# Nanobody swaps against a FlgN family protein

The target was a FlgN family protein from Spirochaeta thermophila.

Target sequence: MVVLAHIMERTLEQMVRVVDEMLDLQESLRNALFEREWVEVEEKVTALLEKSQALQMLEEDRTRVYAELLAELELPPDTPLRTALRYIDPPEAQGIEDVAGRLRERLFRVRGLGEVIARYAEASYAAVYACLRDLFPDRFLGGYGKDGRRSQSESSLLIDTRL

Starting nanobody, numbered sequentially along the chain: QVQLQESGGGLVQAGGSLRLSCAASGSISGIWYMGWYRQAPGKQRELLASITDNGRTSYADSVKDRFTISRDNAKNTVYLQINSLKPEDTAVYYCNSYILSTRGGIGSYWGQGTQVTVSS

A model of the two together, with the target as the first chain:
């Protein structure tokens, strides 16, 4: 009986739950950005940061539990999961493999939706920034050739809305 | 913080019984595993019985006929019924648990132990 295999599976399951919550928050953030509900945007970004920290804690826990599992199985510390599963009873090994696959799929979705949201926010910020430059040209102009290099990070109003 | 507290140990005659309790308290979101261990003087700590959050139990061969583990989820408490006690069962009995805290991390926790002494 390998208790660490059960803890490994449960840790991965908890990570899936956190990632599912992140996906829901990302959808809400996308909708808030589309509706220009800036208070809700701030709330969802804050909640996403909290979930990201929780996920990082679980990843550290997963790494520690996996290292202990490998040591109990008398396998090298860099053994891939697929190799280690061969040394675990089939029902437990299948449980871990299934939830790891679910986690991987959800992590791809979080990354993809995050890129979509970032592109939308950047485009919307760029449009607002361009409008501000037209209204207050002396405040933005230092000389031609600098616009691409300035990163616009020095415009605090517009930078704060990017993330 | 999460804490485990054992109780129910003591002095008992050979052939007698005891019921050990392990209560978990603190910032608990879930208890994934509870195990009972014992350590006699000069010996290594040994696993006796365990129960997972999905209800699976496991017993060491040396005790499977005499010991029974059970769980009260409402009280965050695990019990070990120890029957037909022998002098060789004399040891400090410990509980261990893997607990998900309300802050999201998983940790391994140990109780202080409870002495079981079986007289001949």

Nothing was measured in a lab: every structure and outcome below was a computational prediction.

## W32T+Y33V+S58Y

In the starting baseline, binder Trp32 lay against target Ile7, Arg10, Thr11 and Gln14, with a backbone hydrogen bond to His6. Binder Tyr33 touched target Val3, while Ser58 had no steady partner. With these swaps, the predicted verdict for binding was severe impairment.

The binder shifted, and Thr32 only grazed target Ile7. Val33 and Tyr58 found contacts, but these probably could not replace the broad aromatic surfaces.

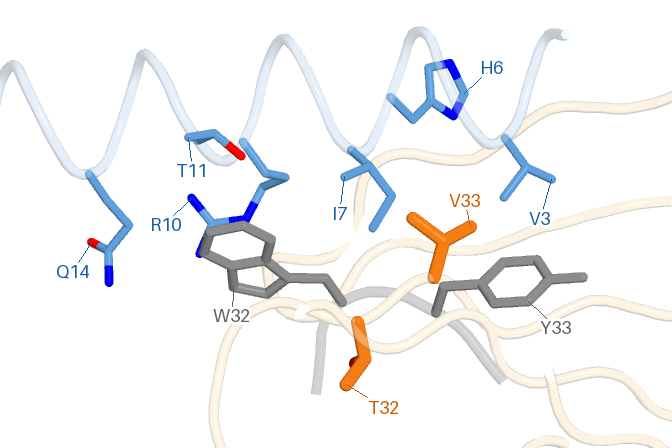
W32T+Y33V near target Val3, His6, Ile7 and Arg10, with old side chains gray, new ones orange and target residues blue. Dashes in these pictures mark polar contacts in a single prediction; the text goes by what most predictions agree on, which may be fewer bonds.

## Y33W+Y98L+L100Y

Binder Tyr33, Tyr98 and Leu100 rested on target Val3, Ile7 and Gln14, respectively. The variant's modelled grip was far looser than the baseline's. No reliable binding arrangement emerged, and no single swap could be blamed.

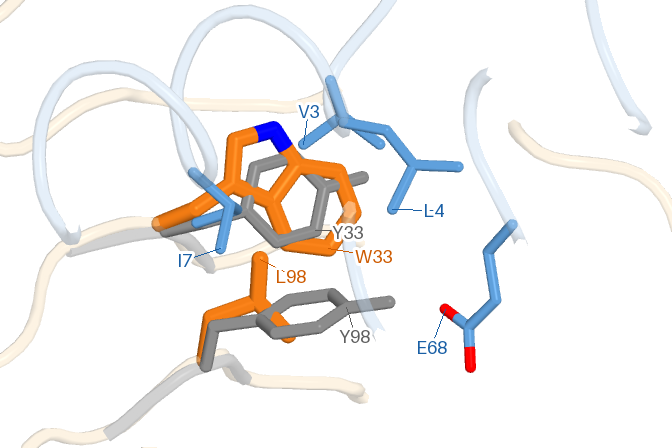
Y98L+Y33W overlaid on the baseline pose, near target Val3, Leu4, Ile7 and Glu68.

## G104Y

Gly104, in the binder's CDR3 loop, brushed target Leu58. Bearing G104Y, the binder was predicted to bind less strongly. The tyrosine only skimmed target Met57, so it may have cost glycine's flexibility without adding useful packing.

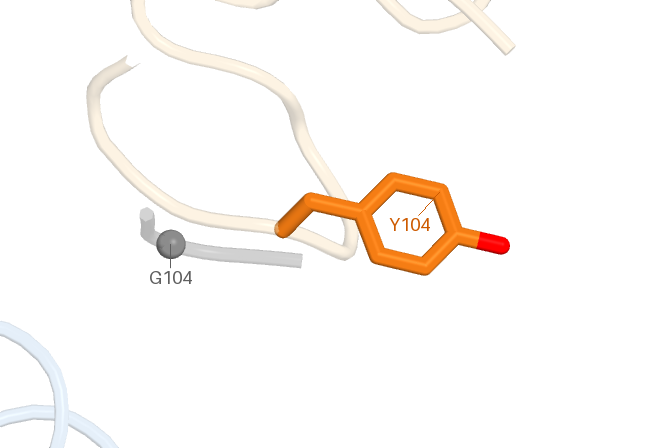
G104Y, with the old binder overlaid on the new pose and no target residue near enough to draw.

## Y33V

Tyr33, in the binder's CDR1 loop, sat against target Val3. This swap alone sharply lowered predicted affinity. The binder could not be placed with confidence, suggesting that valine was too small to stand in for the ring.

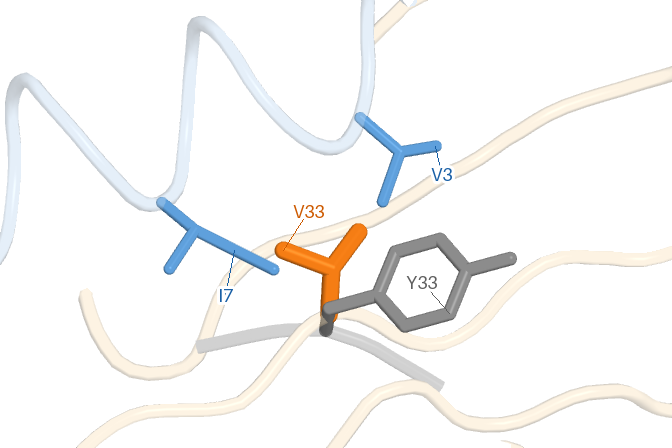
Y33V beside target Val3 and Ile7.

## W32Y+S58A+I106P

Binder Trp32 covered the target helix from Ile7 to Gln14, and Ser58 lacked a steady contact. Binder Ile106 made backbone hydrogen bonds to target Asp61 and Arg64. The computed verdict was a large loss of binding.

No dependable pose remained. Tyrosine offers less surface than tryptophan, and proline lacks a backbone NH, so either could have contributed.

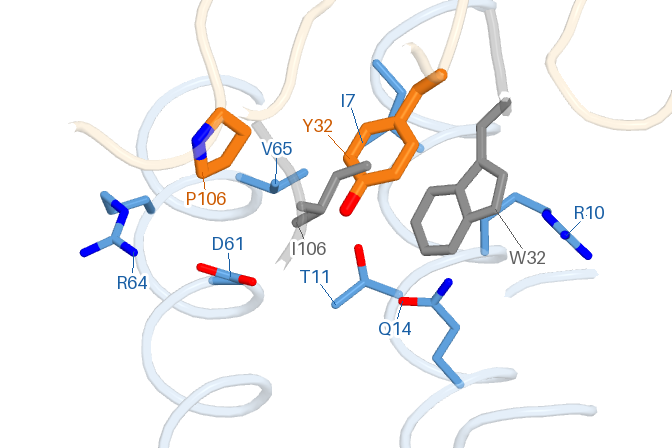
W32Y+I106P with target Ile7, Arg10, Asp61 and Arg64.

## W32Q+Y33L+G105V

Binder Trp32 and Tyr33 lined the target's first helix, while Gly105 lightly touched target Met57 and Asp61. This variant's predicted grip was much looser than before. Its placement was uncertain, plausibly because both CDR1 rings were gone.

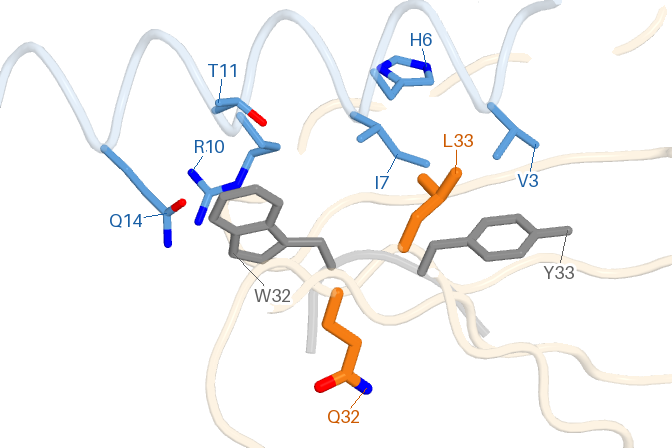
W32Q+Y33L among target Val3, His6, Ile7 and Arg10.

## S50T

Ser50, in the binder's CDR2, had no consistent target contact. With S50T, the binder was expected to bind more weakly. Thr50 grazed target Val3, and binder Tyr98 gained a hydrogen bond to target Glu68. These contacts did not explain the decline.

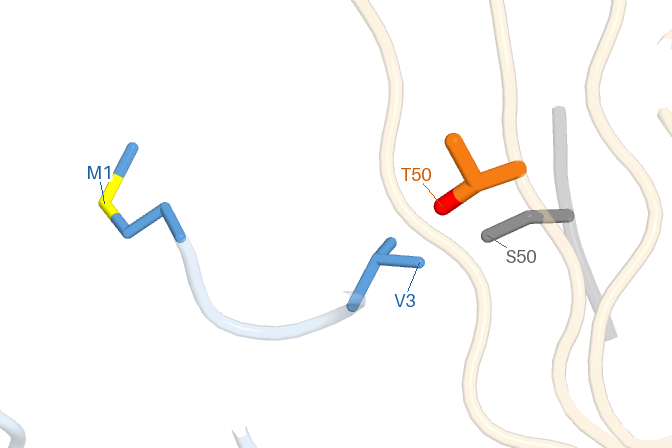
S50T near target Met1 and Val3.

## S50D+L100F+I106V

Binder Ser50 had no steady partner, Leu100 met target Gln14, and Ile106 engaged target Asp61 and Arg64. Together the swaps greatly lowered computed affinity, leaving the starting design as the baseline. No trustworthy pose was available to separate the effects of new charge and altered bulk.

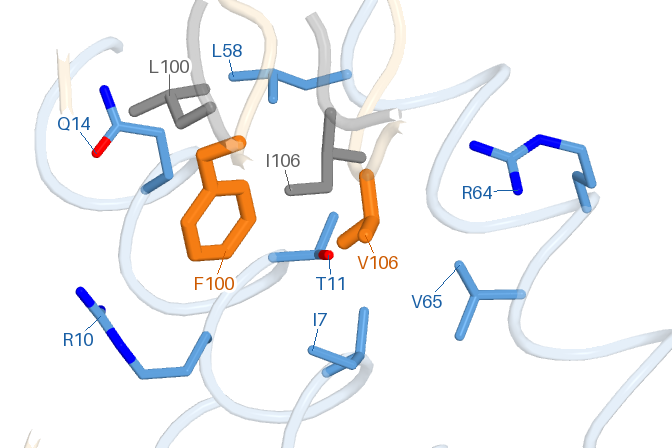
I106V+L100F overlaid on the baseline pose, near target Thr11, Gln14, Leu58 and Arg64.

## N54R+R103S+G104Y

Binder Asn54, Arg103 and Gly104 made only glancing contact with target His6, Met57 and Leu58, respectively. The predicted verdict was improvement, and this variant became the baseline.

Arg54 leaned on target His6 and formed salt bridges with Glu9 and Glu13, despite the like charge of nearby target Arg10. Ser103 just brushed target Met57, Tyr104 settled against target Ala54 and Leu58, and binder Tyr98 picked up target Leu4. Since G104Y alone had hurt, the gain may have come from the salt bridges, from a smaller neighbor letting the tyrosine seat, or both.

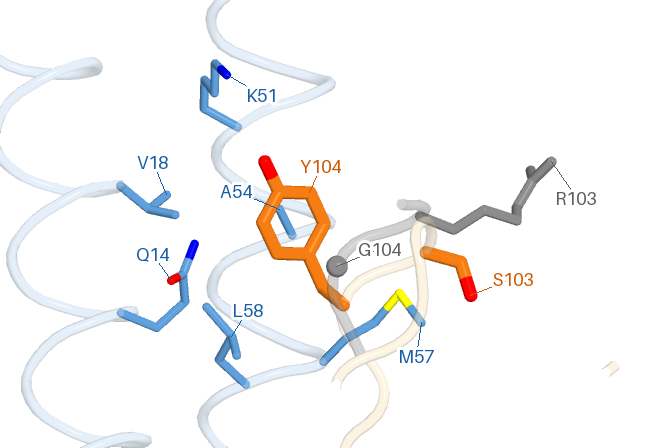
G104Y+R103S beside target Ala54, Met57 and Leu58.

## Y33N+T52D+Y98I

Binder Tyr33 and Tyr98 together covered target Val3, Leu4 and Ile7, and Thr52 touched target His6. The modelled grip was far looser than the new baseline's. No convincing complex formed, perhaps because that hydrophobic patch lost two aromatic partners, although the added charge could also have mattered.

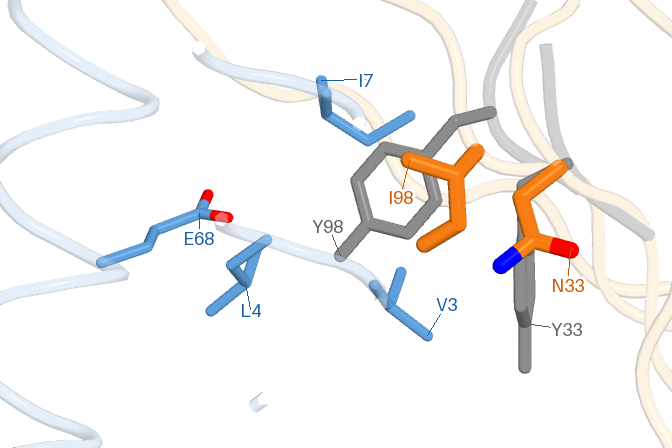
Y98I+Y33N overlaid on the baseline pose, near target Val3, Leu4 and Ile7.

## Y104W

Binder Tyr104 rested against target Ala54 and Leu58. Carrying Y104W, the binder was predicted to hold the target less strongly. Trp104 kept both contacts and added target Gln14 and Val18, so lost contacts could not explain the result. The larger ring may have fitted less comfortably.

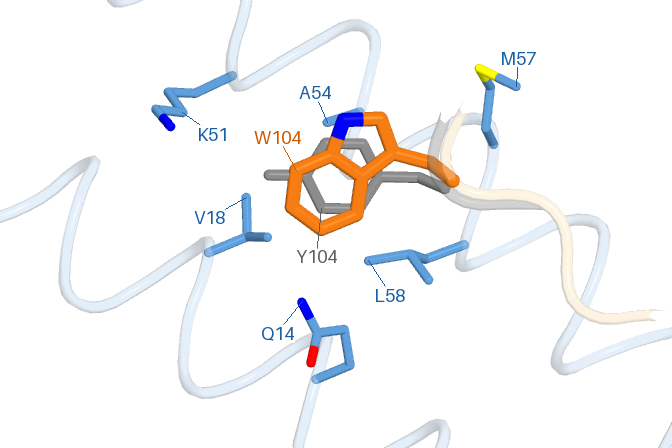
Y104W among target Gln14, Val18, Ala54 and Leu58.

## W32Y+G105Y+I106D

Binder Trp32 lay along the target's first helix, Gly105 skimmed target Asp61, and Ile106 pressed against that same aspartate. The swaps cut predicted affinity steeply. The pose was unresolved, but a smaller ring at 32 and repulsion between binder Asp106 and target Asp61 were plausible causes.

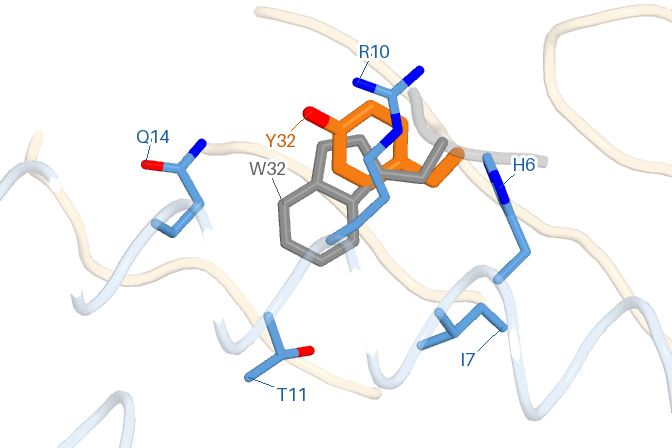
W32Y beside target His6, Ile7, Arg10, Thr11 and Gln14.

## S103L

Binder Ser103 had marginal contact with target Met57. With leucine introduced, the computed verdict was impairment. Leu103 gained nothing there, and neighboring Tyr104 lost its packing against target Ala54 and Leu58. This echoed G104Y beside the original Arg103, suggesting that the tyrosine needed a small neighbor.

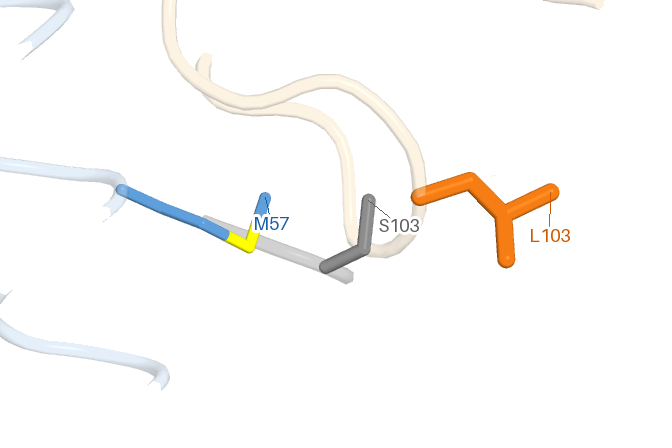
S103L next to target Met57.

## W32E+R54W+R56T

Binder Trp32 covered target Ile7 and its helical neighbors, Arg54 paired with target Glu9 and Glu13, and Arg56 just reached target Glu92. The variant's expected grip was much looser. It had no reliable pose, possibly reflecting the combined loss of ring packing and complementary charge.

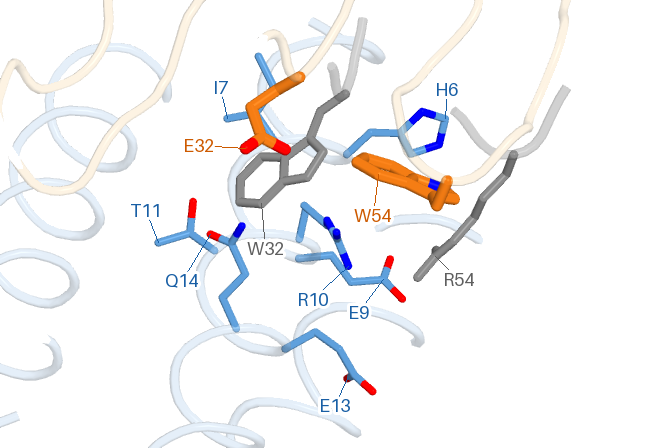
W32E+R54W with target Ile7, Glu9, Arg10 and Glu13.

## G105T

Binder Gly105 grazed target Asp61. Bearing G105T, the binder was predicted to bind more strongly, and the swap joined the baseline.

Thr105 only brushed target Met57, Asp61 and Arg64, while binder Arg54 lost its packing on target His6 and its bridge to Glu9. The contacts did not account for the gain, though threonine may have steadied the loop.

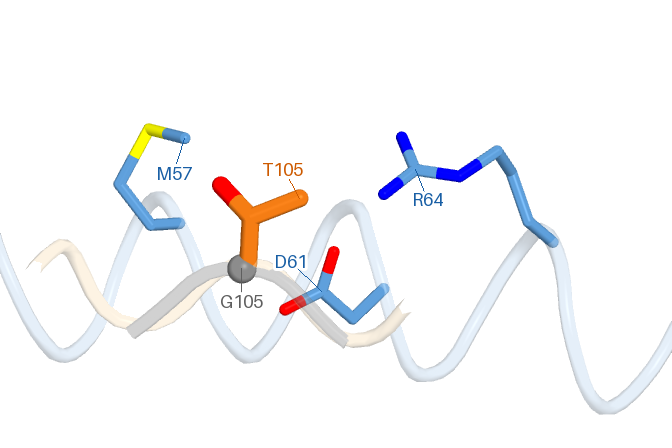
G105T near target Met57, Asp61 and Arg64.

## W32F+R56H+I106D

Binder Trp32 still lay on the target's first helix, Arg56 now formed a salt bridge with target Glu92, and Ile106 contacted target Thr11 and Asp61. These swaps lowered modelled affinity drastically. No pose was credible; the smaller ring, the removed arginine and an acid beside target Asp61 were all possible reasons.

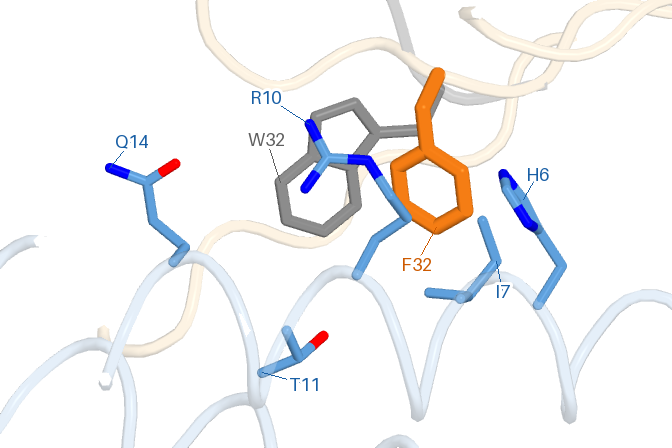
W32F overlaid on the baseline pose, near target Ile7, Arg10, Thr11 and Gln14.

## T105R+I106V+S108N

Binder Thr105 lightly touched target Met57, Asp61 and Arg64. Binder Ile106 rested on target Thr11 and Asp61, with a backbone hydrogen bond to the latter, and Ser108 had no steady contact. The predicted verdict was improvement, and all three swaps were kept.

Arg105 lay against target Met57 and formed salt bridges with Glu60 and Asp61. Val106 made backbone hydrogen bonds to target Asp61 and Arg64, Asn108 found no steady partner, and binder Tyr104 added target Val18. Charge pairing seemed the likeliest benefit, but no variant isolated it.

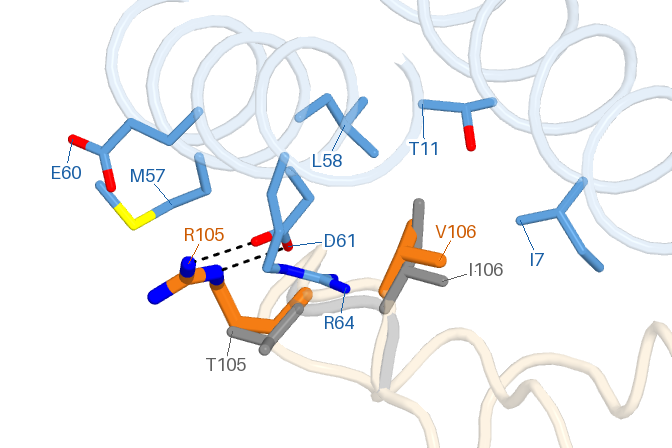
I106V+T105R with target Met57, Glu60, Asp61 and Arg64.

## The resulting design

The best design carried N54R+R103S+G104Y+G105R+I106V+S108N and was predicted to bind far better than the start, with a confidently modelled interface.

Final sequence: QVQLQESGGGLVQAGGSLRLSCAASGSISGIWYMGWYRQAPGKQRELLASITDRGRTSYADSVKDRFTISRDNAKNTVYLQINSLKPEDTAVYYCNSYILSTSYRVGNYWGQGTQVTVSS

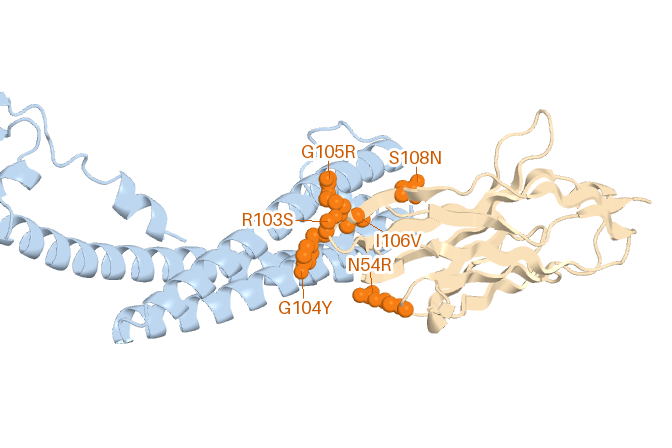
The whole final complex, with the target pale blue, the binder pale orange and side chains differing from the start as orange spheres.

## What the target wanted

On the target's first helix, the predictions favored broad aromatic cover: binder Trp32 over target Ile7, Arg10, Thr11 and Gln14, and binder Tyr33 and Tyr98 over the patch around target Val3. Only Tyr33 was tested alone, but every variant replacing any of these fared far worse. Binder Thr52, Asp53 and Leu100 completed this face, with Asp53 pairing with target Arg10.

Near the target's acids, the favored design placed arginines: binder 54 at target Glu9 and Glu13, binder 56 at target Glu92, and binder 105 at target Glu60 and Asp61. In CDR3, the predictions also favored a small Ser103 beside Tyr104, and isoleucine or valine at 106 with its backbone hydrogen bonding preserved.

They disfavored binder Val33, Thr50, Leu103 and Trp104, and, on evidence from combined swaps only, proline or aspartate at 106. Extra bulk or extra contacts alone did not ensure better predicted binding.